# Redesigning a nanobody against YjcQ

The target was the YjcQ protein of Lactococcus lactis subsp. cremoris.

Target sequence: MAKDDFFYISYKILAYLYHAMKKGEKIDPGVFDPQNYRVSYPYLNDILEELKENGYIKGVSFIETKDGKLITGLSDIKITIKTRIAS

Starting nanobody, numbered sequentially along the chain: QVQLVESGGSLVQPGGSLRLSCAASGRPFSNLIMGWFRQAPGKEREFVAAISKSGGSTNYADSAKGRFTLSRDNTKNTVYLQMNSLKPDDTAVYYCAANFAWYPTPYEEAYYYWGQGTQVTVSS

Backbone model:
């Protein structure tokens, strides 16, 4: 298993989103492939959910299914004003 | 980014067979869950089938079970949908889709990469 680094992965995600916003670039959902960070899908979802709950990102939703939690809206994910101020 | 290109859509008679292909580029294909959806005129897009990263697990809509077979060739970055015993109700635009979920999910919202679609028409 790759190193679990909750805060490192959070930083990488927020930095990507900030860069994409400044350049006007479309979000590539592939940045959120858990294999990029050597973590499981549920673990990456926990990170994204934490970022949303703490007000750092918006535009994503989580659907509970029989087979687990799924994230939607990654193509429309955005940083918030809180993220811009805290950076 | 991932680009998905479908091919193989055609006009066929009822009872006929077609094989649809979806070629993927832009990311390691082996990291992708692949799926097929379809949309008939005037209807909402619906799930047809999905296959795991390794090809070891598949999920089929009830309308596809027993007639359609989904497979993948990770050396060619391609998924195949073999459609047998086609019926007029199978007429639709068929879309290839991809995501990096851990299982072949029927939820359209989980798929972030989509092809342009290929038309399948089943008519006498």
């Amino acid at each position: 298993m790759a190193k679990d680094d909750f805060f490192y992965i959070s930083y990488k995600i927020l930095a990507y989103l900030y860069h994409a916003m400044k350049k006007g670039e479309k979000i590539d959902p592939g940045v959120f492939d858990p294999q990029n960070y050597r973590v499981s899908y549920p673990y990456l979802n926990d990170i994204l959910e934490e970022l949303k709950e703490n007000g750092y990102i918006k535009g994503v939703s989580f659907i509970e299914t029989k087979d687990g939690k799924l994230i939607t809206g990654l193509s429309d994910i955005k940083i918030t004003i809180k993220t811009r101020i805290a950076s | 980014q991932v680009q998905l290109v479908e091919s193989g859509g055609s006009l066929v008679q009822p009872g006929g067979s077609l094989r649809l292909s979806c070629a993927a580029s832009g990311r390691p294909f082996s990291n992708l869950i692949m799926g097929w959806f379809r949309q008939a005129p005037g209807k909402e897009r619906e799930f047809v089938a999905a296959i795991s990263k390794s090809g070891g697990s598949t999920n089929y809509a009830d309308s596809a079970k027993g007639r359609f077979t989904l497979s993948r060739d990770n050396t060619k970055n391609t998924v195949y949908l073999q459609m047998n015993s086609l019926k007029p109700d199978d007429t639709a635009v068929y879309y290839c889709a991809a995501n990096f979920a851990w299982y072949p999910t029927p939820y359209e919202e989980a798929y972030y990469y989509w092809g342009q679609g290929t038309q399948v028409t089943v008519s006498s």

All structures here were computed, and every effect on binding is a prediction model's judgment of the interface, not a measurement.

## Phenylalanine 100 to leucine

Swapping phenylalanine 100 to leucine, in the nanobody's CDR3 loop, reduced predicted binding. The ring had rested against the target's Pro29, Gly30 and Asp33, and without it the complex could not be modelled reliably. Leucine is also hydrophobic, but may lack the broad, flat face this surface suits.

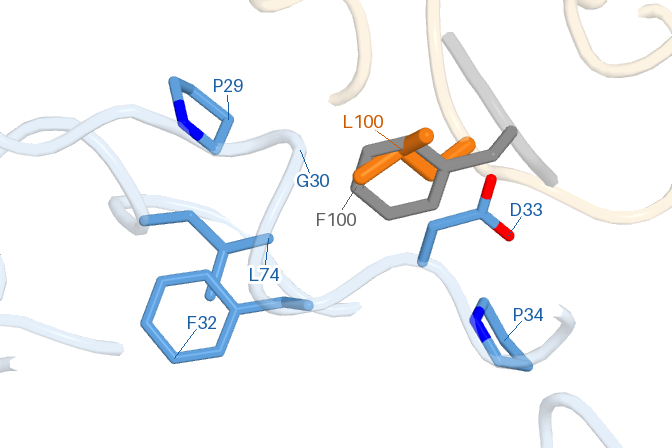
Phenylalanine 100 to leucine near the target's Pro29, Gly30 and Asp33, with the old side chain gray, the new one orange and target residues blue. Dashes in these pictures mark polar contacts in a single prediction; a bond that most other predictions lack is treated as absent in the text.

## Threonine 105 to valine, glutamate 109 to aspartate, tyrosine 112 to aspartate

Changing threonine 105 to valine, glutamate 109 to aspartate and tyrosine 112 to aspartate, all in CDR3, was strongly disfavored by the calculation. In the parent, the best design so far, Thr105 touched the target's Leu70 and Glu109 its Thr72. Tyr112 met the target's Pro29 and Leu74 and hydrogen-bonded to its Ile71 backbone.

The variant's position was uncertain. A charge beside nonpolar residues could have been costly, but no single swap could be blamed.

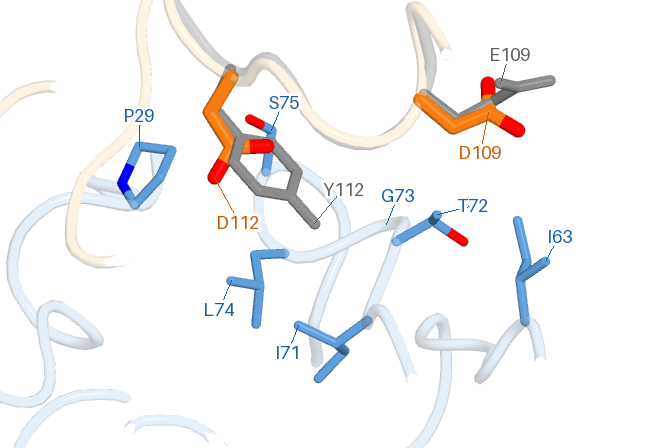
Tyrosine 112 to aspartate and glutamate 109 to aspartate, overlaid on the parent's pose near the target's Pro29, Thr72 and Leu74.

## Phenylalanine 100 to glycine

With phenylalanine 100 changed to glycine, the design ranked far lower. No side chain remained to cover the target's Pro29, Gly30 and Asp33, and no dependable binding arrangement emerged. Glycine may also have loosened the loop.

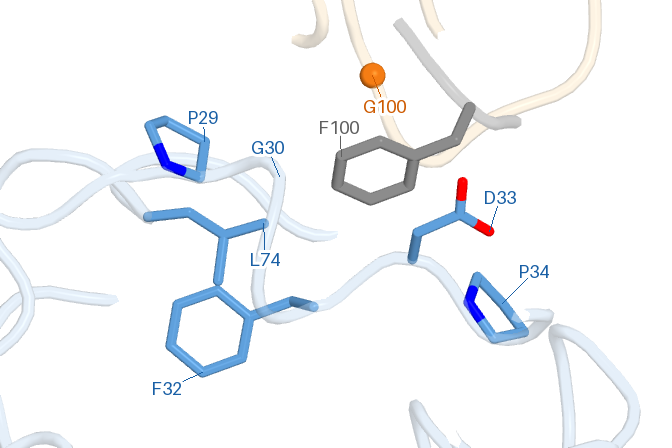
Phenylalanine 100 to glycine beside the target's Pro29, Gly30 and Asp33.

## Tryptophan 102 to phenylalanine

The CDR3 swap of tryptophan 102 to phenylalanine was predicted to be tolerated, ranking about level with the parent. Tryptophan had lain against the target's Tyr41 and Pro42, while the smaller ring kept only Tyr41. Its full bulk seemed unnecessary in this setting, and the parent was retained.

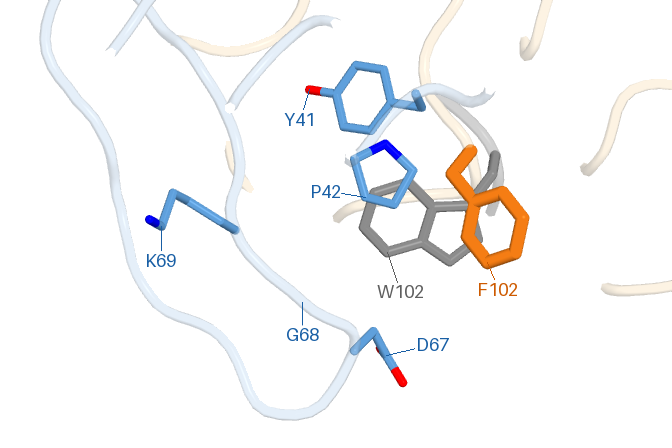
Tryptophan 102 to phenylalanine beside the target's Tyr41 and Pro42.

## Arginine 27 to lysine, tyrosine 107 to valine, tyrosine 112 to arginine

A design combining arginine 27 to lysine, tyrosine 107 to valine and tyrosine 112 to arginine was predicted to bind much worse. Arg27, in CDR1, had formed a salt bridge with the target's Asp33 and a hydrogen bond to its Gly30 backbone. Tyr107, in CDR3, had covered the target's Thr65 and Leu70.

Lysine kept the charge but not arginine's forked hydrogen-bonding tip, valine shortened the reach, and Arg112 replaced a ring with a charge. The model could not place this design with confidence, and the effects were inseparable.

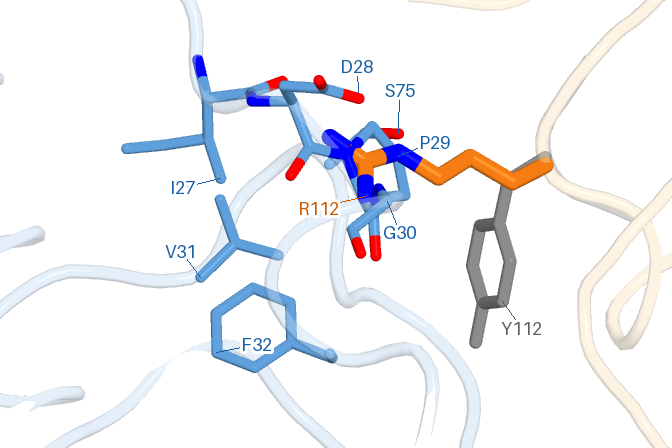
Tyrosine 112 to arginine, superimposed on the parent's pose near the target's Asp28, Pro29 and Gly30.

## Tyrosine 112 to asparagine

On its own, tyrosine 112 to asparagine was predicted to be very damaging, and it left the docking uncertain. A short, polar amide was probably a poor substitute for the ring against the target's nonpolar Pro29 and Leu74.

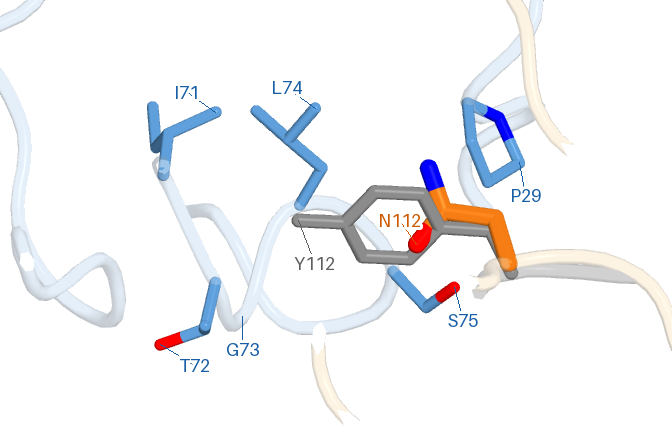
Tyrosine 112 to asparagine, laid onto the parent's pose near the target's Pro29, Ile71 and Leu74.

## Tyrosine 112 to arginine

Predicted binding also fell sharply with tyrosine 112 to arginine alone. Again there was no trustworthy complex. Arginine has ample length, so its charge and flexibility were likelier problems beside the target's Pro29 and Leu74. This swap could have been enough to explain the earlier triple design that contained it.

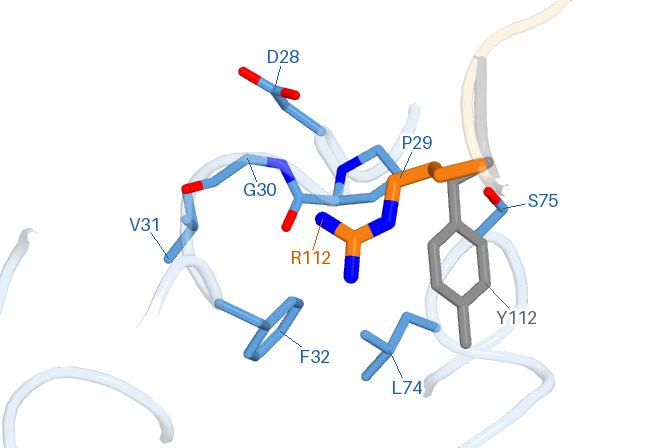
Tyrosine 112 to arginine, overlaid on the parent's pose by the target's Asp28, Pro29 and Leu74.

## Tyrosine 112 to glutamine

The calculation heavily disfavored tyrosine 112 to glutamine, finding no convincing placement. Glutamine is neutral, longer than asparagine and able to hydrogen-bond, yet that did not suffice. The results suggested that the target's Pro29 and Leu74 needed a nonpolar surface opposite them.

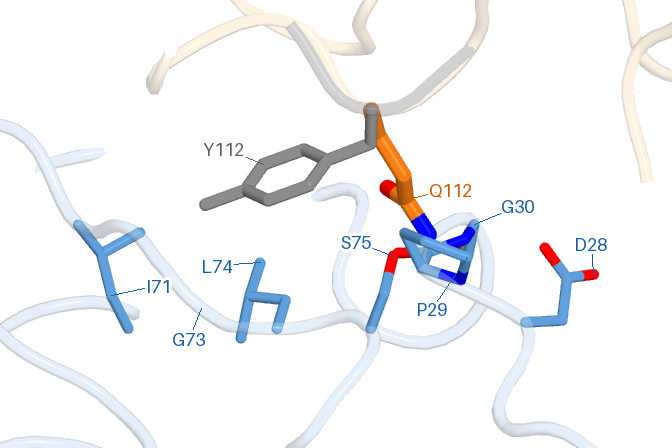
Tyrosine 112 to glutamine, superimposed on the parent's pose near the target's Pro29, Ile71 and Leu74.

## Isoleucine 33 to leucine, serine 54 to asparagine, tryptophan 102 to leucine

Together, isoleucine 33 to leucine, serine 54 to asparagine and tryptophan 102 to leucine improved predicted binding, and this design became the parent. Positions 33 in CDR1 and 54 in CDR2 made no consistent target contact before or after. Leu102 preserved tryptophan's contacts with the target's Tyr41 and Pro42, while the nanobody's Tyr103 lost touch with the target's Leu70.

Leucine evidently offered enough nonpolar surface, but the contacts did not explain the gain, and no one swap could take credit.

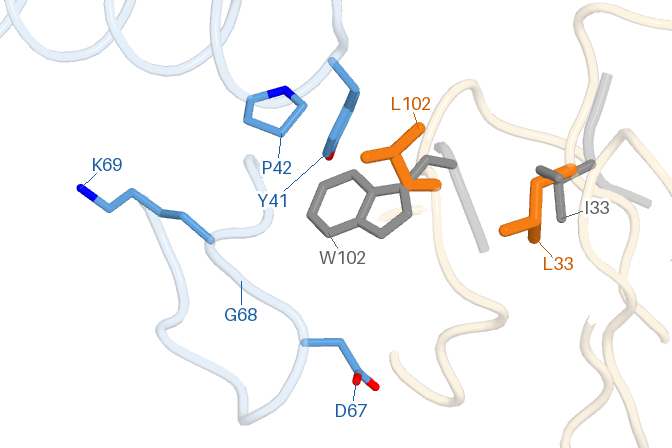
Tryptophan 102 to leucine and isoleucine 33 to leucine, with the target's Tyr41 and Pro42.

## Tyrosine 112 to isoleucine

In the new parent, tyrosine 112 to isoleucine was predicted to be advantageous, and it was carried forward. Isoleucine kept the contacts with the target's Pro29 and Leu74, and the nanobody's Phe100 gained one with the target's Tyr41. Tyrosine's hydrogen bond to the target's Ile71 was already absent from this parent.

Unlike the polar replacements tried in the starting design, isoleucine is wholly hydrophobic. That character apparently mattered more than a ring or a hydroxyl.

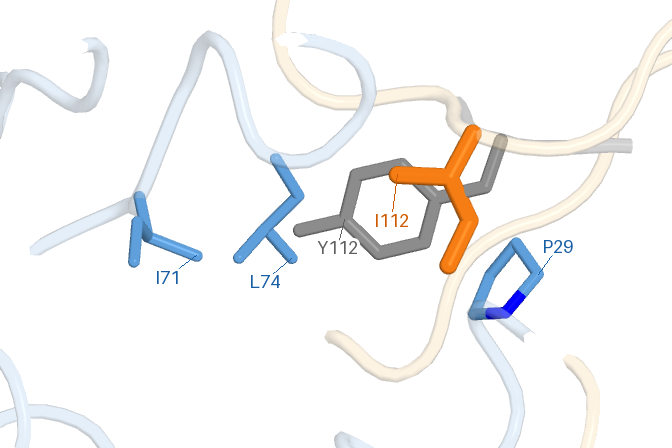
Tyrosine 112 to isoleucine among the target's Pro29, Ile71 and Leu74.

## Leucine 102 to phenylalanine

Changing leucine 102 to phenylalanine made the design rank far below its parent. Leucine had engaged the target's Tyr41 and Pro42, whereas the ring only grazed Tyr41. Phenylalanine had been tolerated here earlier, but in a different sequence and in comparison with tryptophan. The intervening swaps may have settled the loop in a way that suited leucine's shape better.

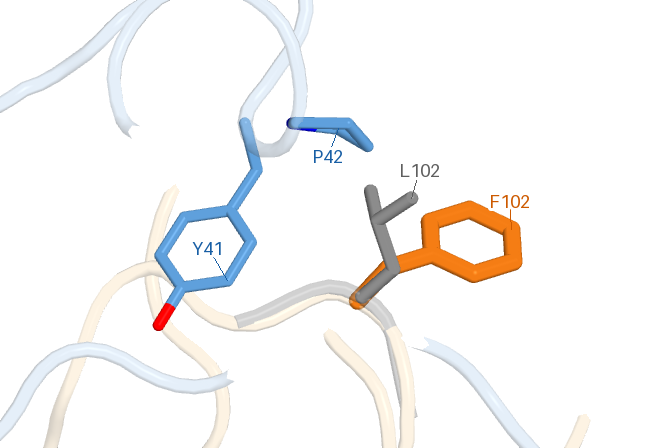
Leucine 102 to phenylalanine next to the target's Tyr41 and Pro42.

## Arginine 27 to histidine, phenylalanine 100 to lysine, tyrosine 107 to isoleucine

Predicted binding was greatly reduced by arginine 27 to histidine, phenylalanine 100 to lysine and tyrosine 107 to isoleucine. In this parent, Phe100 nestled among the target's Phe32, Asp33, Pro34 and Tyr41, a largely ring-lined site that seemed ill suited to lysine.

Histidine, short and mostly neutral, was unlikely to preserve the salt bridge to the target's Asp33, and isoleucine had less surface for its Thr65 and Leu70. With the pose unresolved, any of these could have contributed.

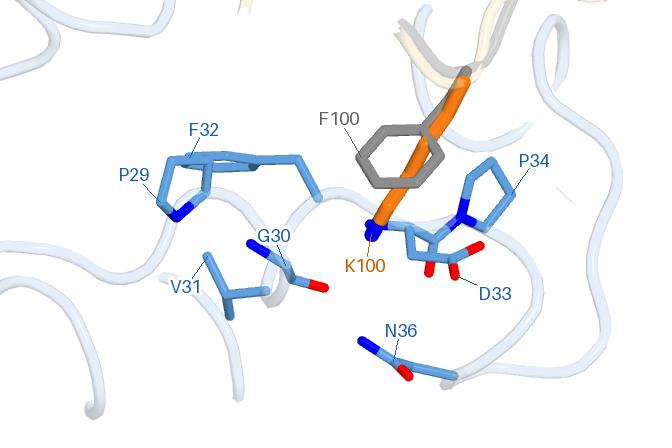
Phenylalanine 100 to lysine, laid onto the parent's pose near the target's Phe32, Asp33 and Pro34.

## Phenylalanine 100 to methionine

The single swap of phenylalanine 100 to methionine was predicted to bind far worse, with no reliable complex. Methionine is large and nonpolar, but flexible. As with leucine, hydrophobicity alone seemed insufficient, pointing to a rigid ring as the better partner for the target's Phe32, Pro34 and Tyr41.

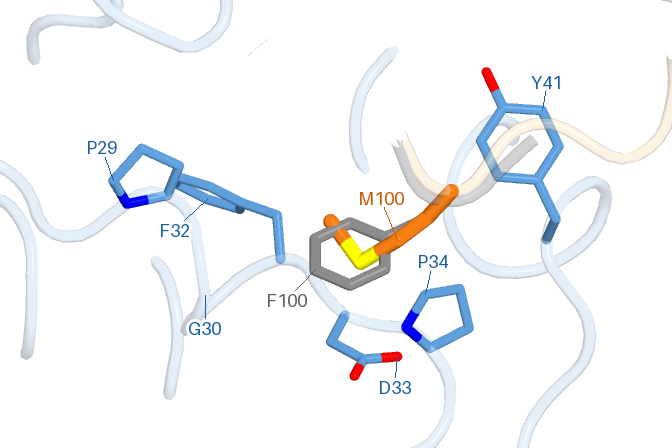
Phenylalanine 100 to methionine among the target's Phe32, Asp33, Pro34 and Tyr41.

## Threonine 105 to histidine

The calculation favored threonine 105 to histidine, and the design became the next parent. Both residues leaned on the target's Leu70. Histidine's flat ring may have covered that leucine more fully, though the unchanged contacts left the reason open.

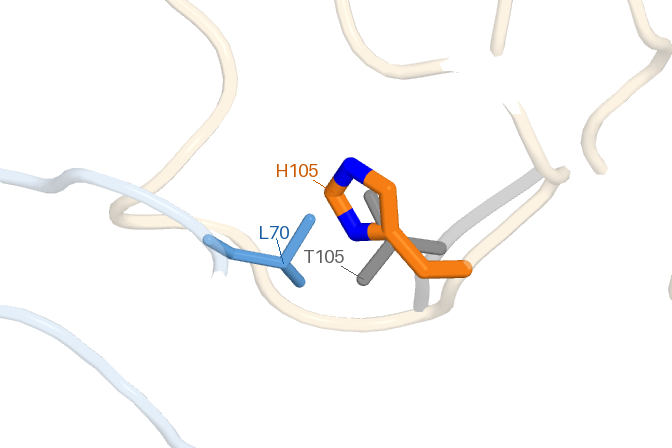
Threonine 105 to histidine against the target's Leu70.

## Asparagine 31 to serine

Predicted binding was essentially unchanged by asparagine 31 to serine in CDR1. Asparagine had only brushed the target's Asp33 and Gln35, while serine formed a hydrogen bond to Asp33. Such a bond may earn little if it merely replaces one with water. The swap was not kept.

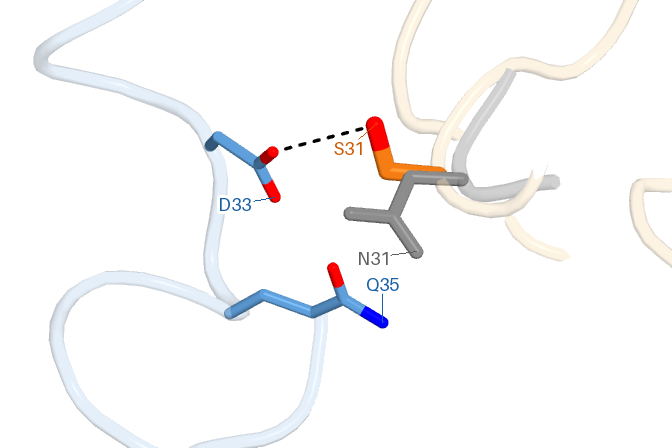
Asparagine 31 to serine near the target's Asp33 and Gln35.

## Arginine 27 to tyrosine, phenylalanine 100 to valine, alanine 101 to isoleucine

The combination of arginine 27 to tyrosine, phenylalanine 100 to valine and alanine 101 to isoleucine ranked much lower. It removed the charge paired with the target's Asp33, took away the ring at 100, and added bulk where CDR3's Ala101 met the target's Tyr41. Each was a plausible liability, and the uncertain structure could not distinguish them.

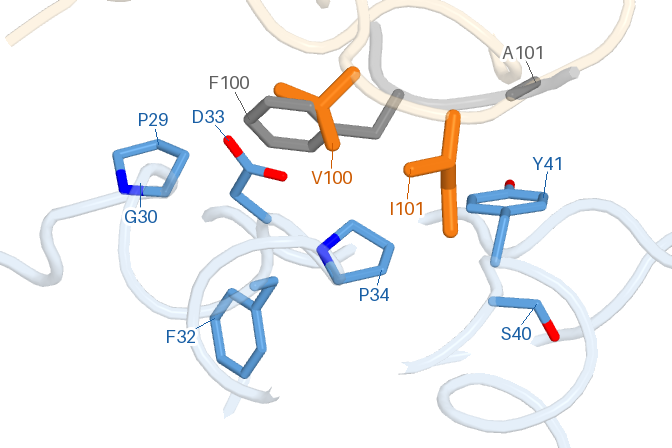
Phenylalanine 100 to valine and alanine 101 to isoleucine, overlaid on the parent's pose near the target's Phe32, Pro34 and Tyr41.

## Alanine 101 to methionine

Swapping alanine 101 to methionine was predicted to be highly damaging. Methionine kept alanine's contact with the target's Tyr41 and reached its Leu70, and the nanobody's His105 picked up the target's Thr65 and Asp67. However, the nanobody's Phe100 lost the target's Tyr41, and its Ala110 lost the target's Leu70.

The longer side chain seemed to have displaced its neighbors, and the new contacts did not make up for it.

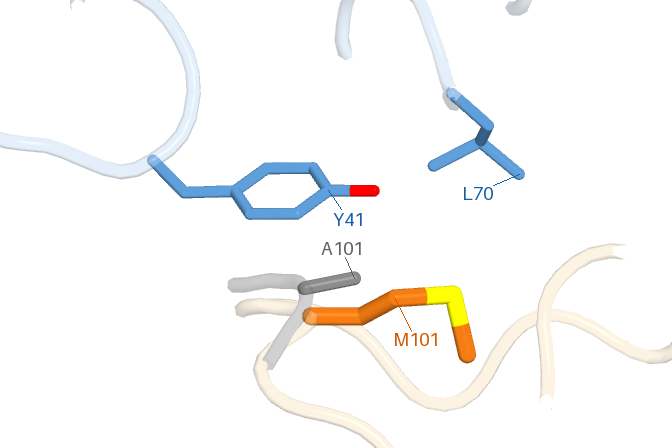
Alanine 101 to methionine with the target's Tyr41 and Leu70.

## Phenylalanine 100 to tryptophan, glutamate 109 to tyrosine, tyrosine 113 to glutamine

Making phenylalanine 100 to tryptophan, glutamate 109 to tyrosine and tyrosine 113 to glutamine in one design was strongly disfavored. Tyr113, in CDR3, had rested on the target's Pro29 and hydrogen-bonded to its Gly30 backbone, and glutamine offered no comparable ring.

Tryptophan may have crowded the site at 100, and tyrosine added bulk by the target's Thr72. The binding arrangement was doubtful, and these possibilities could not be separated.

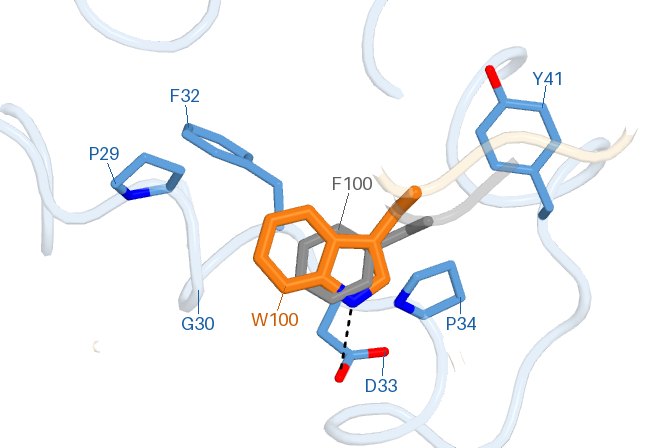
Phenylalanine 100 to tryptophan near the target's Phe32, Asp33, Pro34 and Tyr41.

## The final design

The best design carried isoleucine 33 to leucine, serine 54 to asparagine, tryptophan 102 to leucine, threonine 105 to histidine and tyrosine 112 to isoleucine. It ranked far above the start, with a confidently predicted interface.

Final sequence: QVQLVESGGSLVQPGGSLRLSCAASGRPFSNLLMGWFRQAPGKEREFVAAISKNGGSTNYADSAKGRFTLSRDNTKNTVYLQMNSLKPDDTAVYYCAANFALYPHPYEEAYIYWGQGTQVTVSS

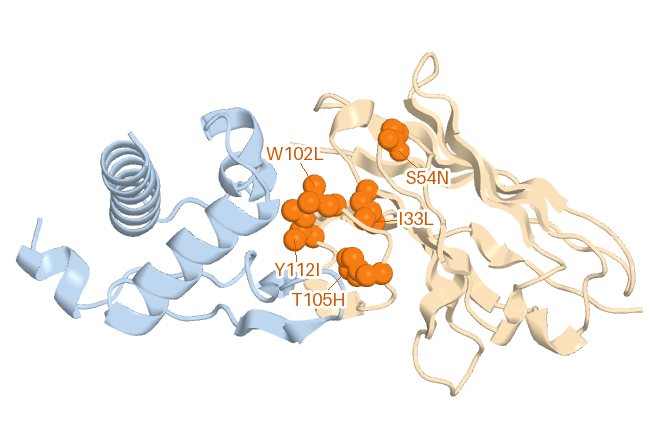
The whole final complex, with the target pale blue, the nanobody pale orange and side chains that differ from the start as orange spheres.

## What YjcQ wants from a binder

The predictions favored an interface carried mainly by nonpolar contacts from CDR3. They preferred phenylalanine at 100 for the target's Phe32, Asp33, Pro34 and Tyr41, a small alanine at 101 against its Tyr41, and leucine at 102 for its Tyr41 and Pro42. Position 112 called for a hydrophobic side chain facing the target's Pro29 and Leu74, with isoleucine ranking best. Histidine was favored at 105, over the target's Leu70.

Other nanobody residues held contacts but were never changed alone, so the case for keeping them is weaker. Arg27 paired with the target's Asp33, Tyr107 covered its Ile63, Thr65 and Leu70, Glu109 met its Thr72, and Tyr113 engaged its Pro29 and Gly30.

The calculations argued against losing the ring at 100, adding bulk at 101, returning to phenylalanine at 102 in the improved loop, or putting an amide or a charge at 112. They rewarded side chains that appeared to fit without displacing their neighbors, and an extra contact or hydrogen bond did not by itself improve predicted binding.